Scientist: A tryptophan on one of the target's loops stands out at this site. The target is macrophage mannose receptor 1-like from Amphibalanus amphitrite, possibly a single domain of it, and the binder is a nanobody.

The target sequence is MDARDFRETNKEIRHTSSLRAALSACPGGAGWVETAAGVCHLSLTQTFPPMTADDALVLCGDFEPAATLPEIYSYRDELTLEELSGGADSVWLGLWRFSNNTDFLWPSGDPVTYTNWAAGEPAFGDDECVLMEGADGGWKVASCADSSASVICYLRV

The starting nanobody is QVQLAETGGGLVQPGGARTLSCAASESLLNIAIVGWYRQAPGKPRELVAEITNGGSTTYGDSLKGRFTISRDNAANTVNLQMNNLAPEDTALYYCNAKKQVGFSLSDYWGQGTQVTVSS

The predicted pose of the binder on its target:
Amino acid sequence: MDARDFRETNKEIRHTSSLRAALSACPGGAGWVETAAGVCHLSLTQTFPPMTADDALVLCGDFEPAATLPEIYSYRDELTLEELSGGADSVWLGLWRFSNNTDFLWPSGDPVTYTNWAAGEPAFGDDECVLMEGADGGWKVASCADSSASVICYLRV
Amino acid sequence: QVQLAETGGGLVQPGGARTLSCAASESLLNIAIVGWYRQAPGKPRELVAEITNGGSTTYGDSLKGRFTISRDNAANTVNLQMNNLAPEDTALYYCNAKKQVGFSLSDYWGQGTQVTVSS
């Protein structure tokens, strides 16, 4: 099954999401959708302008205290996030590097397995946060405090 | 501030089994990594087991597959099942939580629970 077939199946699942939201563990009232078992997303790409990763993390926490930035563990997860981005130029990921080394951490603490780094990425330097570029541009490191990207929030339930 | 409370320690015979439990003061869904460390007298603290919010596990090298970590999000506890205990497993066992705050990790520790294996 190629990526297009997978996306069509996901569209059908999302079309019925209002009934699933009534049975879902995801929070009600803000537009949270269950995108996989126990995983909820809230797309804010059409609601708020691009902002820093620091501000994005605070914003997601204002919607739900346990909410973070998105995690990607497969090509399927990446397609889900691309669809939720709604054509945004870029979207923050929850991936970040700590302690000045090249090791990256998801908010869940899970190891990095699937990646989609853009050419030349992750660039060496002090930039610790990661954004996903639209139009298949791949992942890039960026300043948590100075770079801007659109926001999608992520919640495990 | 995450507070952690360990239970389940005590005296056990060689070859025996014991389950340690760690209760957290906030939801485990807010904590990236929870785990168990141990320290015997005169030895450095060492990793026993860790489990991530996503369910991935890591075990210390010295355990030879005898220990199993699990988390119970409904009970808000993380548990360590210890089997085939030997005198070298005698130690103070600590619960640890690593929480992401902004783009940094903060460590929180329990007070520890003693496990003593004696013949």

Numbering is sequential along each chain, with no antibody scheme. How do the two meet?

Colleague: All the structures and outcomes here are computed, not measured. That tryptophan is the target's W96, and the binder's CDR3 gathers around it with Q100, F103 and L105. CDR2 lies along the target loop from S108 to D110, while CDR1 touches the target's A66 and G109.

Scientist: The first round is F103L, in the binder's CDR3. What happens?

Colleague: Predicted binding is much weaker. The phenylalanine rests against the target's A53, L57, W96, C129 and C144, a largely nonpolar patch. With leucine, the nanobody has no reliable placement. The smaller side chain may be unable to span that patch.

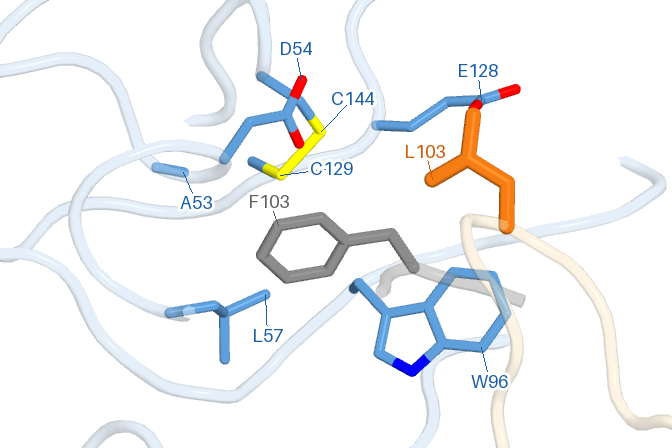
F103L near target L57, W96 and C144, with the old side chain gray, the new one orange and target residues blue. Throughout, dashed lines are the polar contacts of just the one model drawn; the text goes by what most predictions agree on, which may be fewer bonds.

Scientist: And G54W, in CDR2?

Colleague: It weakens predicted binding sharply. The glycine only grazes the target's S108, D110 and R156, and the variant yields no trustworthy pose. A large, rigid ring may be hard to accommodate there.

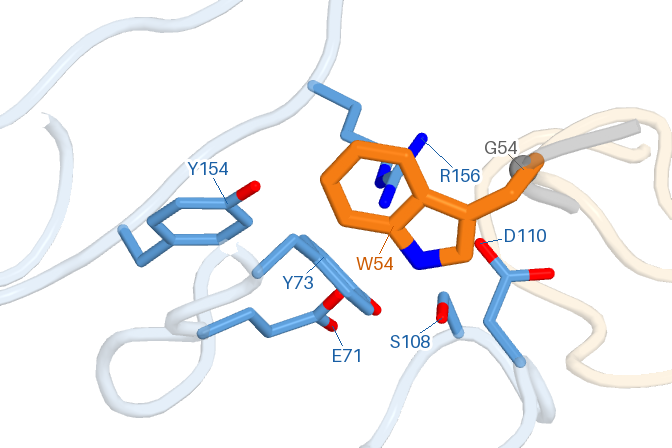
G54W laid onto the earlier design's pose, near target Y73, S108, D110 and R156.

Scientist: What about S104R, in CDR3?

Colleague: Again, predicted binding is far weaker. The serine brushes the target's W96, whereas arginine forms a salt bridge with the target's E128. Meanwhile the binder's L105 loses contact with the target's own L105. The charge pair may come at the expense of the loop's fit.

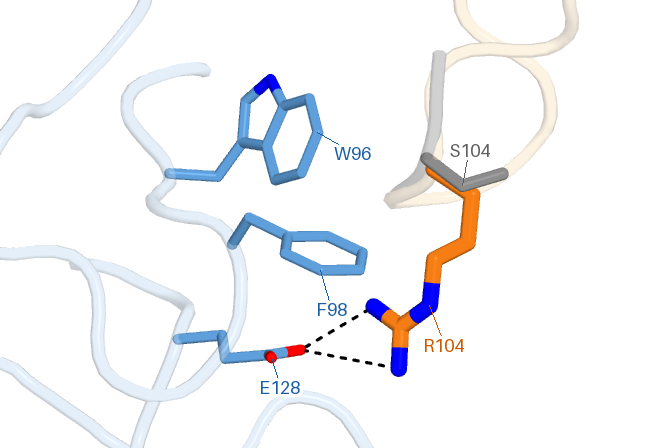
S104R with target W96, F98 and E128.

Scientist: How does Q100W fare, in the same loop?

Colleague: Predicted binding is stronger, and this becomes the current lead. Glutamine touches and hydrogen-bonds to the target's W96. Tryptophan lies against the target's W96, F98, L105 and P107 and hydrogen-bonds to the P107 backbone. Its broad ring and NH donor seem well matched to a nonpolar surface with an available carbonyl. The binder's F103 also gains contact with the target's D54, though the two L105 residues separate.

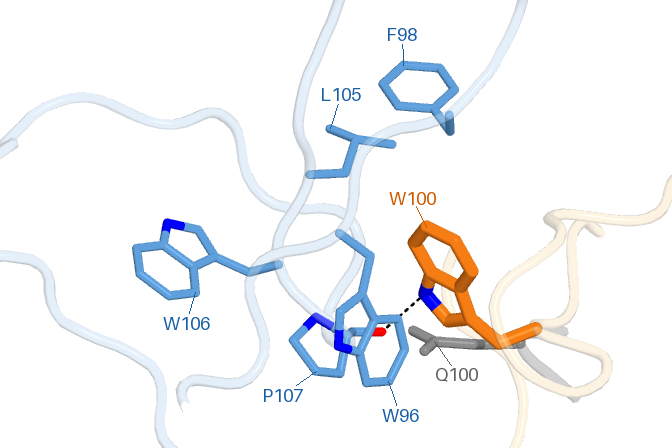
Q100W with target W96, F98, L105 and P107.

Scientist: Building on that, what does A32I+F103K do?

Colleague: The pair makes predicted binding much weaker. In CDR1, A32 sits lightly by the target's P107, S108 and G109, while F103 covers its patch beside W96. The variant has no dependable pose, so I can't separate possible crowding by isoleucine from the exchange of a ring for lysine.

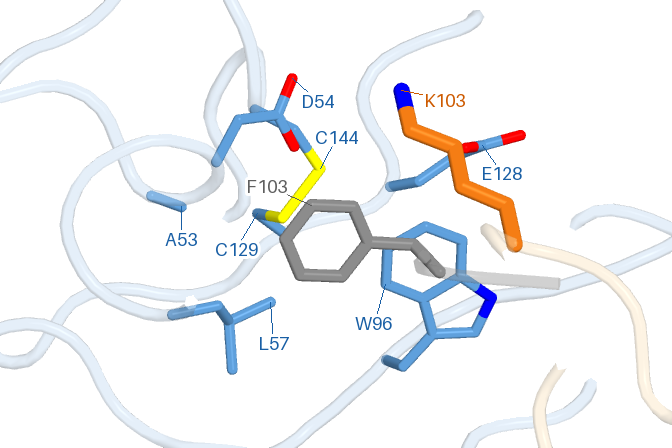
F103K with target D54, L57, W96, E128 and C144.

Scientist: And N53L, in CDR2?

Colleague: That gives stronger predicted binding and is carried forward. Asparagine touches the target's S108 and shares a backbone-to-backbone hydrogen bond with it. Leucine preserves both interactions and also reaches the target's R156. Arginine has a hydrocarbon stem, which plausibly makes it a good neighbor for leucine.

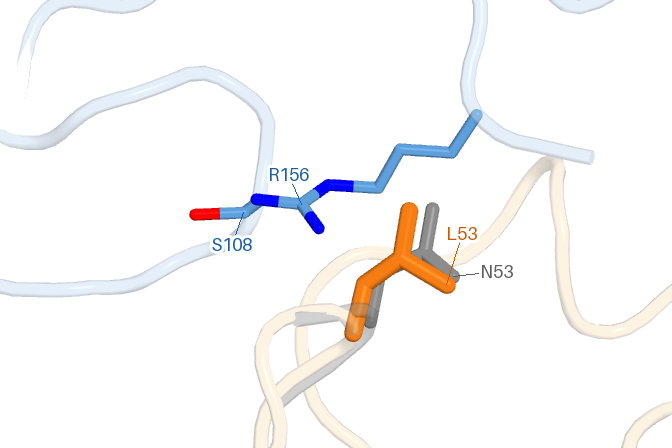
N53L with target S108 and R156.

Scientist: What comes of L29M+F103R?

Colleague: Predicted binding strengthens, so both edits join the current lead. In CDR1, L29 only skims the target's A66 and R156, whereas methionine settles against R156 and V157. At binder position 103, arginine gives up phenylalanine's contacts with the target's A53 and C129 but keeps L57, W96 and C144. It adds salt bridges to D54 and E128 and a backbone hydrogen bond with W96. A long stem with a charged tip seems to suit a nonpolar patch bordered by acids, but neither edit can be credited alone.

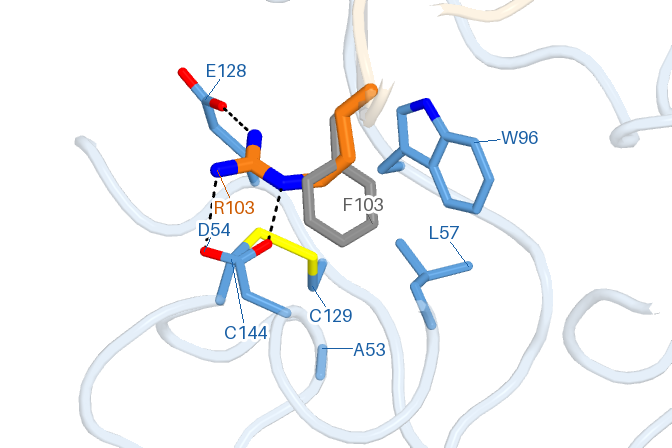
F103R with target D54, L57, W96, E128 and C144.

Scientist: Does S56T, in CDR2, change anything?

Colleague: Predicted binding is about the same, and serine stays. Both side chains carry a hydroxyl, and both hydrogen-bond to the target's D110. Threonine's extra methyl finds no new partner.

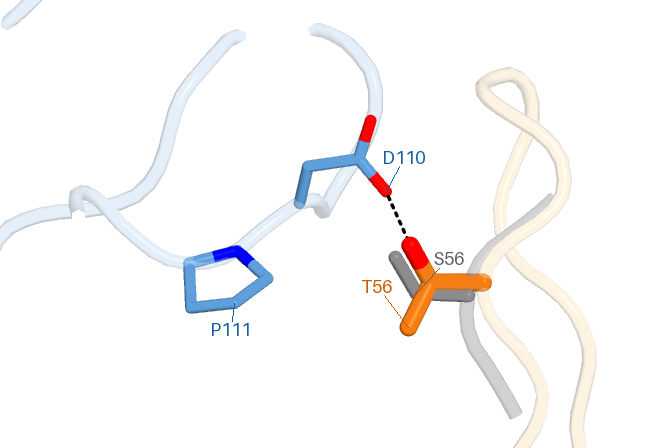
S56T with target D110 and P111.

Scientist: And G54S, nearby?

Colleague: It leaves predicted binding essentially level, so it isn't kept. Where glycine makes only glancing contact, serine hydrogen-bonds to the target's D110. However, the binder's L53 loses contact with the target's R156, and the two effects may cancel.

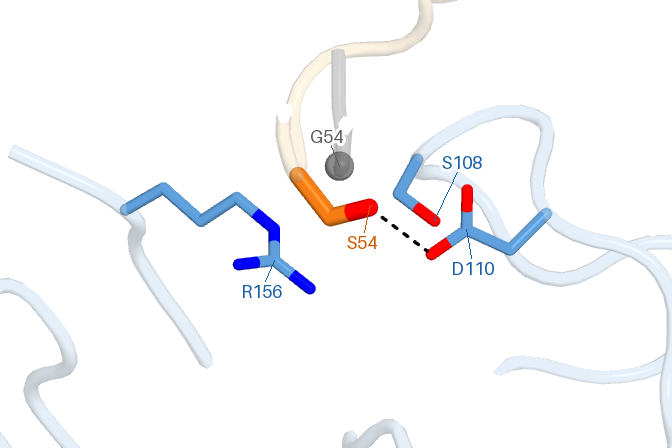
G54S with target S108, D110 and R156.

Scientist: Next is W100L+R103N, both in CDR3. How does it compare?

Colleague: Predicted binding is far weaker. In the current lead, W100 covers the target's W96, F98 and P107, and R103 bridges to D54 and E128. With both shortened, no convincing complex emerges. Losing the ring and the charge could each matter, but this round can't divide the cost.

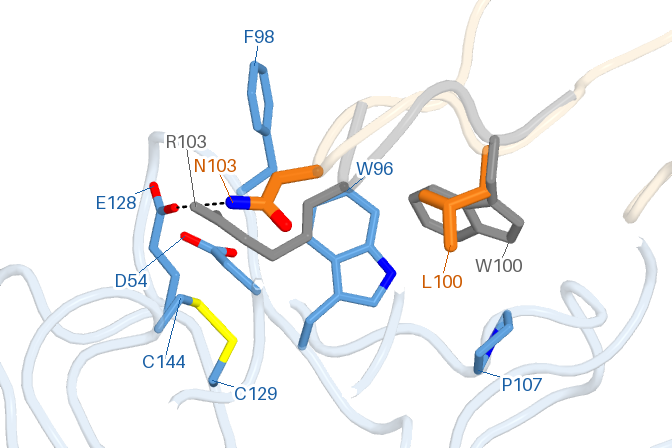
W100L+R103N with target D54, W96, F98, P107 and E128.

Scientist: What about W100I+G102F?

Colleague: This pair also leaves predicted binding much weaker. Isoleucine still touches the target's W96 and P107 but loses F98 and the hydrogen bond to P107. Phenylalanine, replacing a glycine that just brushes W96, reaches the target's L57 and V58. The binder's R103 loses its L57 contact and its backbone bond with W96, perhaps because the new ring intrudes. The binder's A32 and G54 gain contacts with the target's S108 and D110, respectively, without making up the difference.

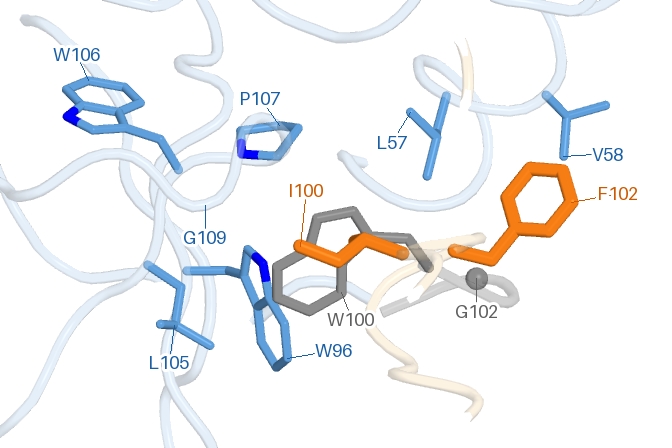
W100I+G102F with target L57, V58, W96 and P107.

Scientist: And G55R, in CDR2?

Colleague: There is no real change in predicted binding, so glycine remains. Either residue makes only marginal contact with the target's D110. An opposite charge in the vicinity doesn't guarantee a salt bridge.

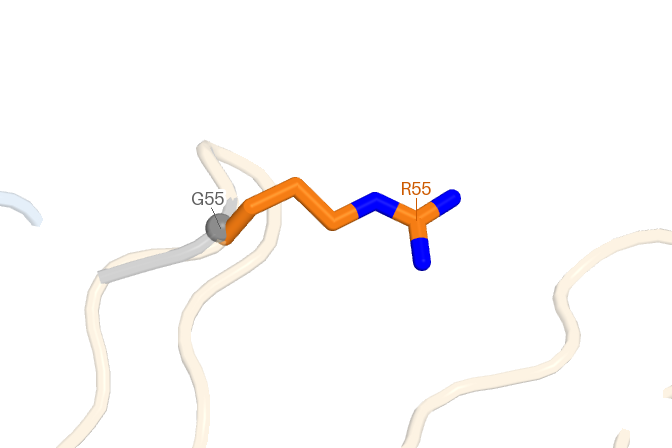
G55R, with no target residue close enough to be drawn.

Scientist: What does W100Q do, restoring the starting residue?

Colleague: Predicted binding becomes much weaker. Glutamine keeps contact with the target's W96 but loses F98 and P107, including the backbone hydrogen bond. The binder's R103 also leaves the target's L57, while A32 gains contact with S108. As a single edit, this shows how much the current lead depends on the tryptophan in these predictions.

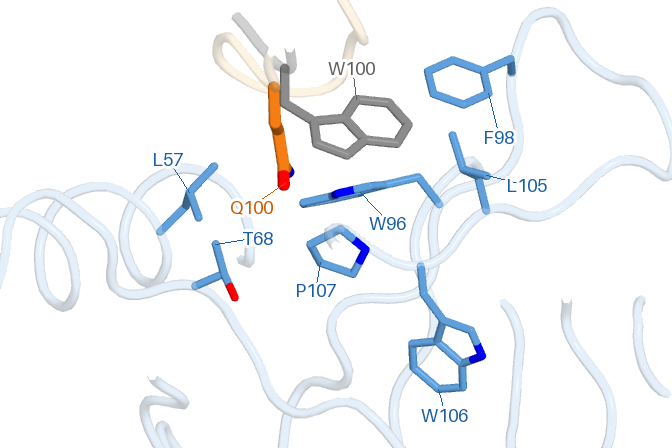
W100Q with target W96, F98, L105 and P107.

Scientist: How about G54R+W100I?

Colleague: Together they greatly weaken predicted binding. Unlike glycine, the arginine sits against the target's Y73, S108 and D110 and forms a salt bridge with D110. But isoleucine retains only P107 among tryptophan's partners, and the binder's R103 loses its backbone bond with the target's W96. The missing tryptophan is a plausible cause, though the arginine's own effect is unknown.

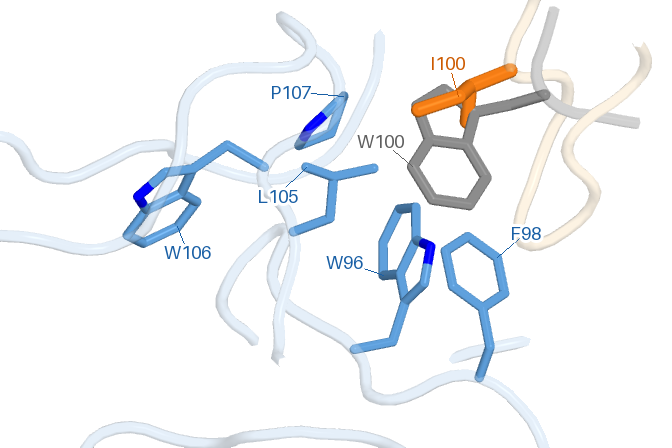
W100I with target W96, F98, L105 and P107.

Scientist: And L105V, in the binder's CDR3?

Colleague: Predicted binding is much weaker. In the current lead this leucine touches the target's F98, and valine does too. Farther away, the binder's T52 loses its close fit against the target's D110. The contacts don't readily explain so large a drop.

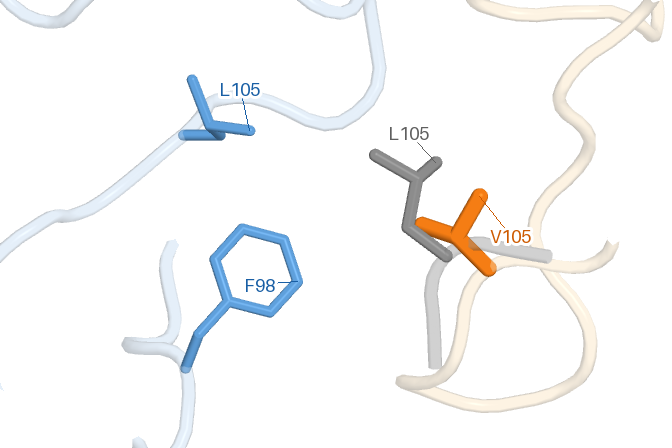
Binder L105V with target F98 and L105.

Scientist: What happens with W100V?

Colleague: The result is far weaker predicted binding. Valine touches the target's W96 and P107, but it misses F98 and has no side-chain donor for the P107 backbone. The binder's A32 again picks up the target's S108. Being nonpolar is apparently not enough at this position.

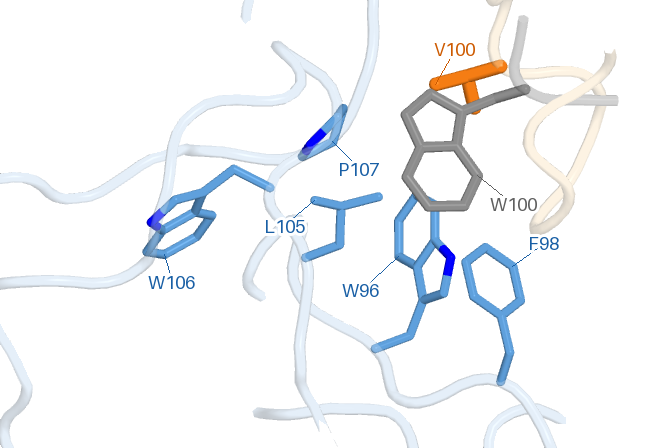
W100V with target W96, F98 and P107.

Scientist: And L105R, in the binder?

Colleague: Predicted binding turns out much weaker. Arginine gives up leucine's contact with the target's F98 and finds no lasting partner. The binder's R103 gains the target's C129 but loses its backbone bond with W96, and T52 again loosens against D110. Given the valine result too, leucine's particular shape may help seat the whole nanobody.

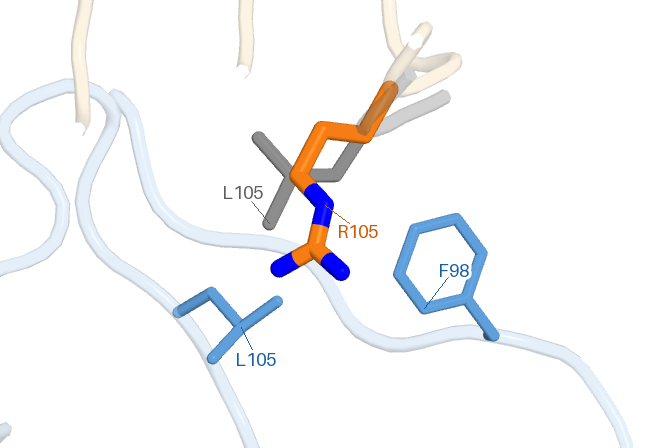
Binder L105R with target F98 and L105.

Scientist: What does W100R give?

Colleague: Much weaker predicted binding. Arginine lies against the target's W96 and P107, but the F98 contact and the hydrogen bond to P107 disappear. The binder's R103 also stops resting on the target's L57 and W96. Length and hydrogen-bond donors seem a poor substitute for the broad ring.

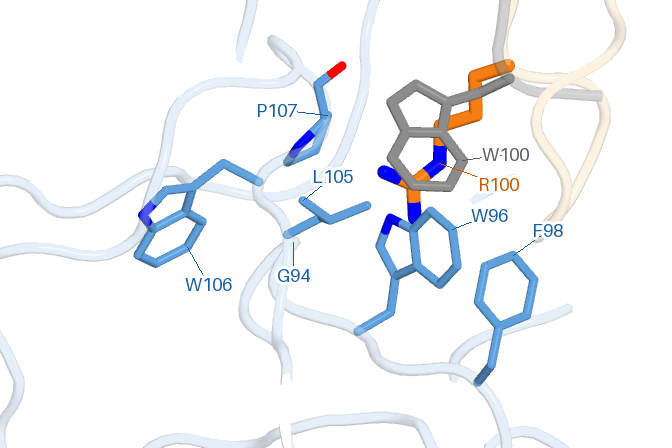
W100R with target W96, F98, L105 and P107.

Scientist: Which design comes out best overall?

Colleague: The one carrying L29M+N53L+Q100W+F103R. Its predicted binding is far stronger than that of the starting nanobody, and its interface is modelled with confidence.

Its sequence is QVQLAETGGGLVQPGGARTLSCAASESLMNIAIVGWYRQAPGKPRELVAEITLGGSTTYGDSLKGRFTISRDNAANTVNLQMNNLAPEDTALYYCNAKKWVGRSLSDYWGQGTQVTVSS

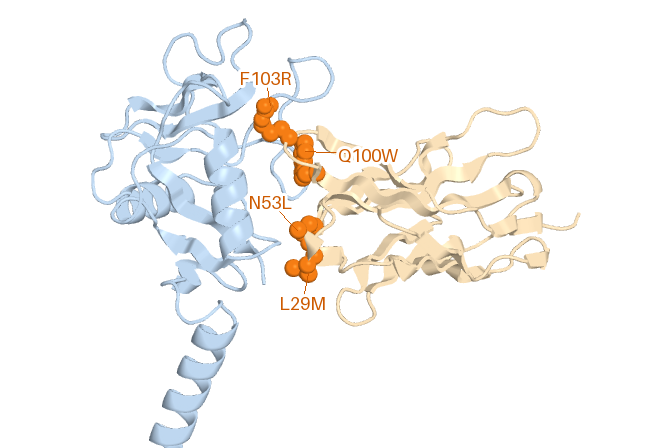
The whole final complex, with the target pale blue, the binder pale orange and the side chains that differ from the start as orange spheres.

Scientist: So what does this target want from a binder?

Colleague: Most clearly, the predictions favor tryptophan at binder position 100, covering the target's W96, F98 and P107 and hydrogen-bonding to the P107 backbone. At 103 they favor a large side chain spanning the target's L57, W96 and C144. Phenylalanine serves, and arginine also reaches D54 and E128, though its gain comes paired with methionine at 29, against the target's R156 and V157. Leucine suits binder position 105, beside the target's F98.

In CDR2, they favor leucine at 53, touching the target's R156 while its backbone bonds to S108. Hydroxyl side chains at 52 and 56 hydrogen-bond to the target's D110, with serine or threonine serving equally at 56.

They argue against replacing the binder's W100 or L105, shrinking 103 to leucine, or placing tryptophan at 54 or arginine at 104. In these models, a new salt bridge or hydrogen bond is no assurance of a gain when existing contacts slip.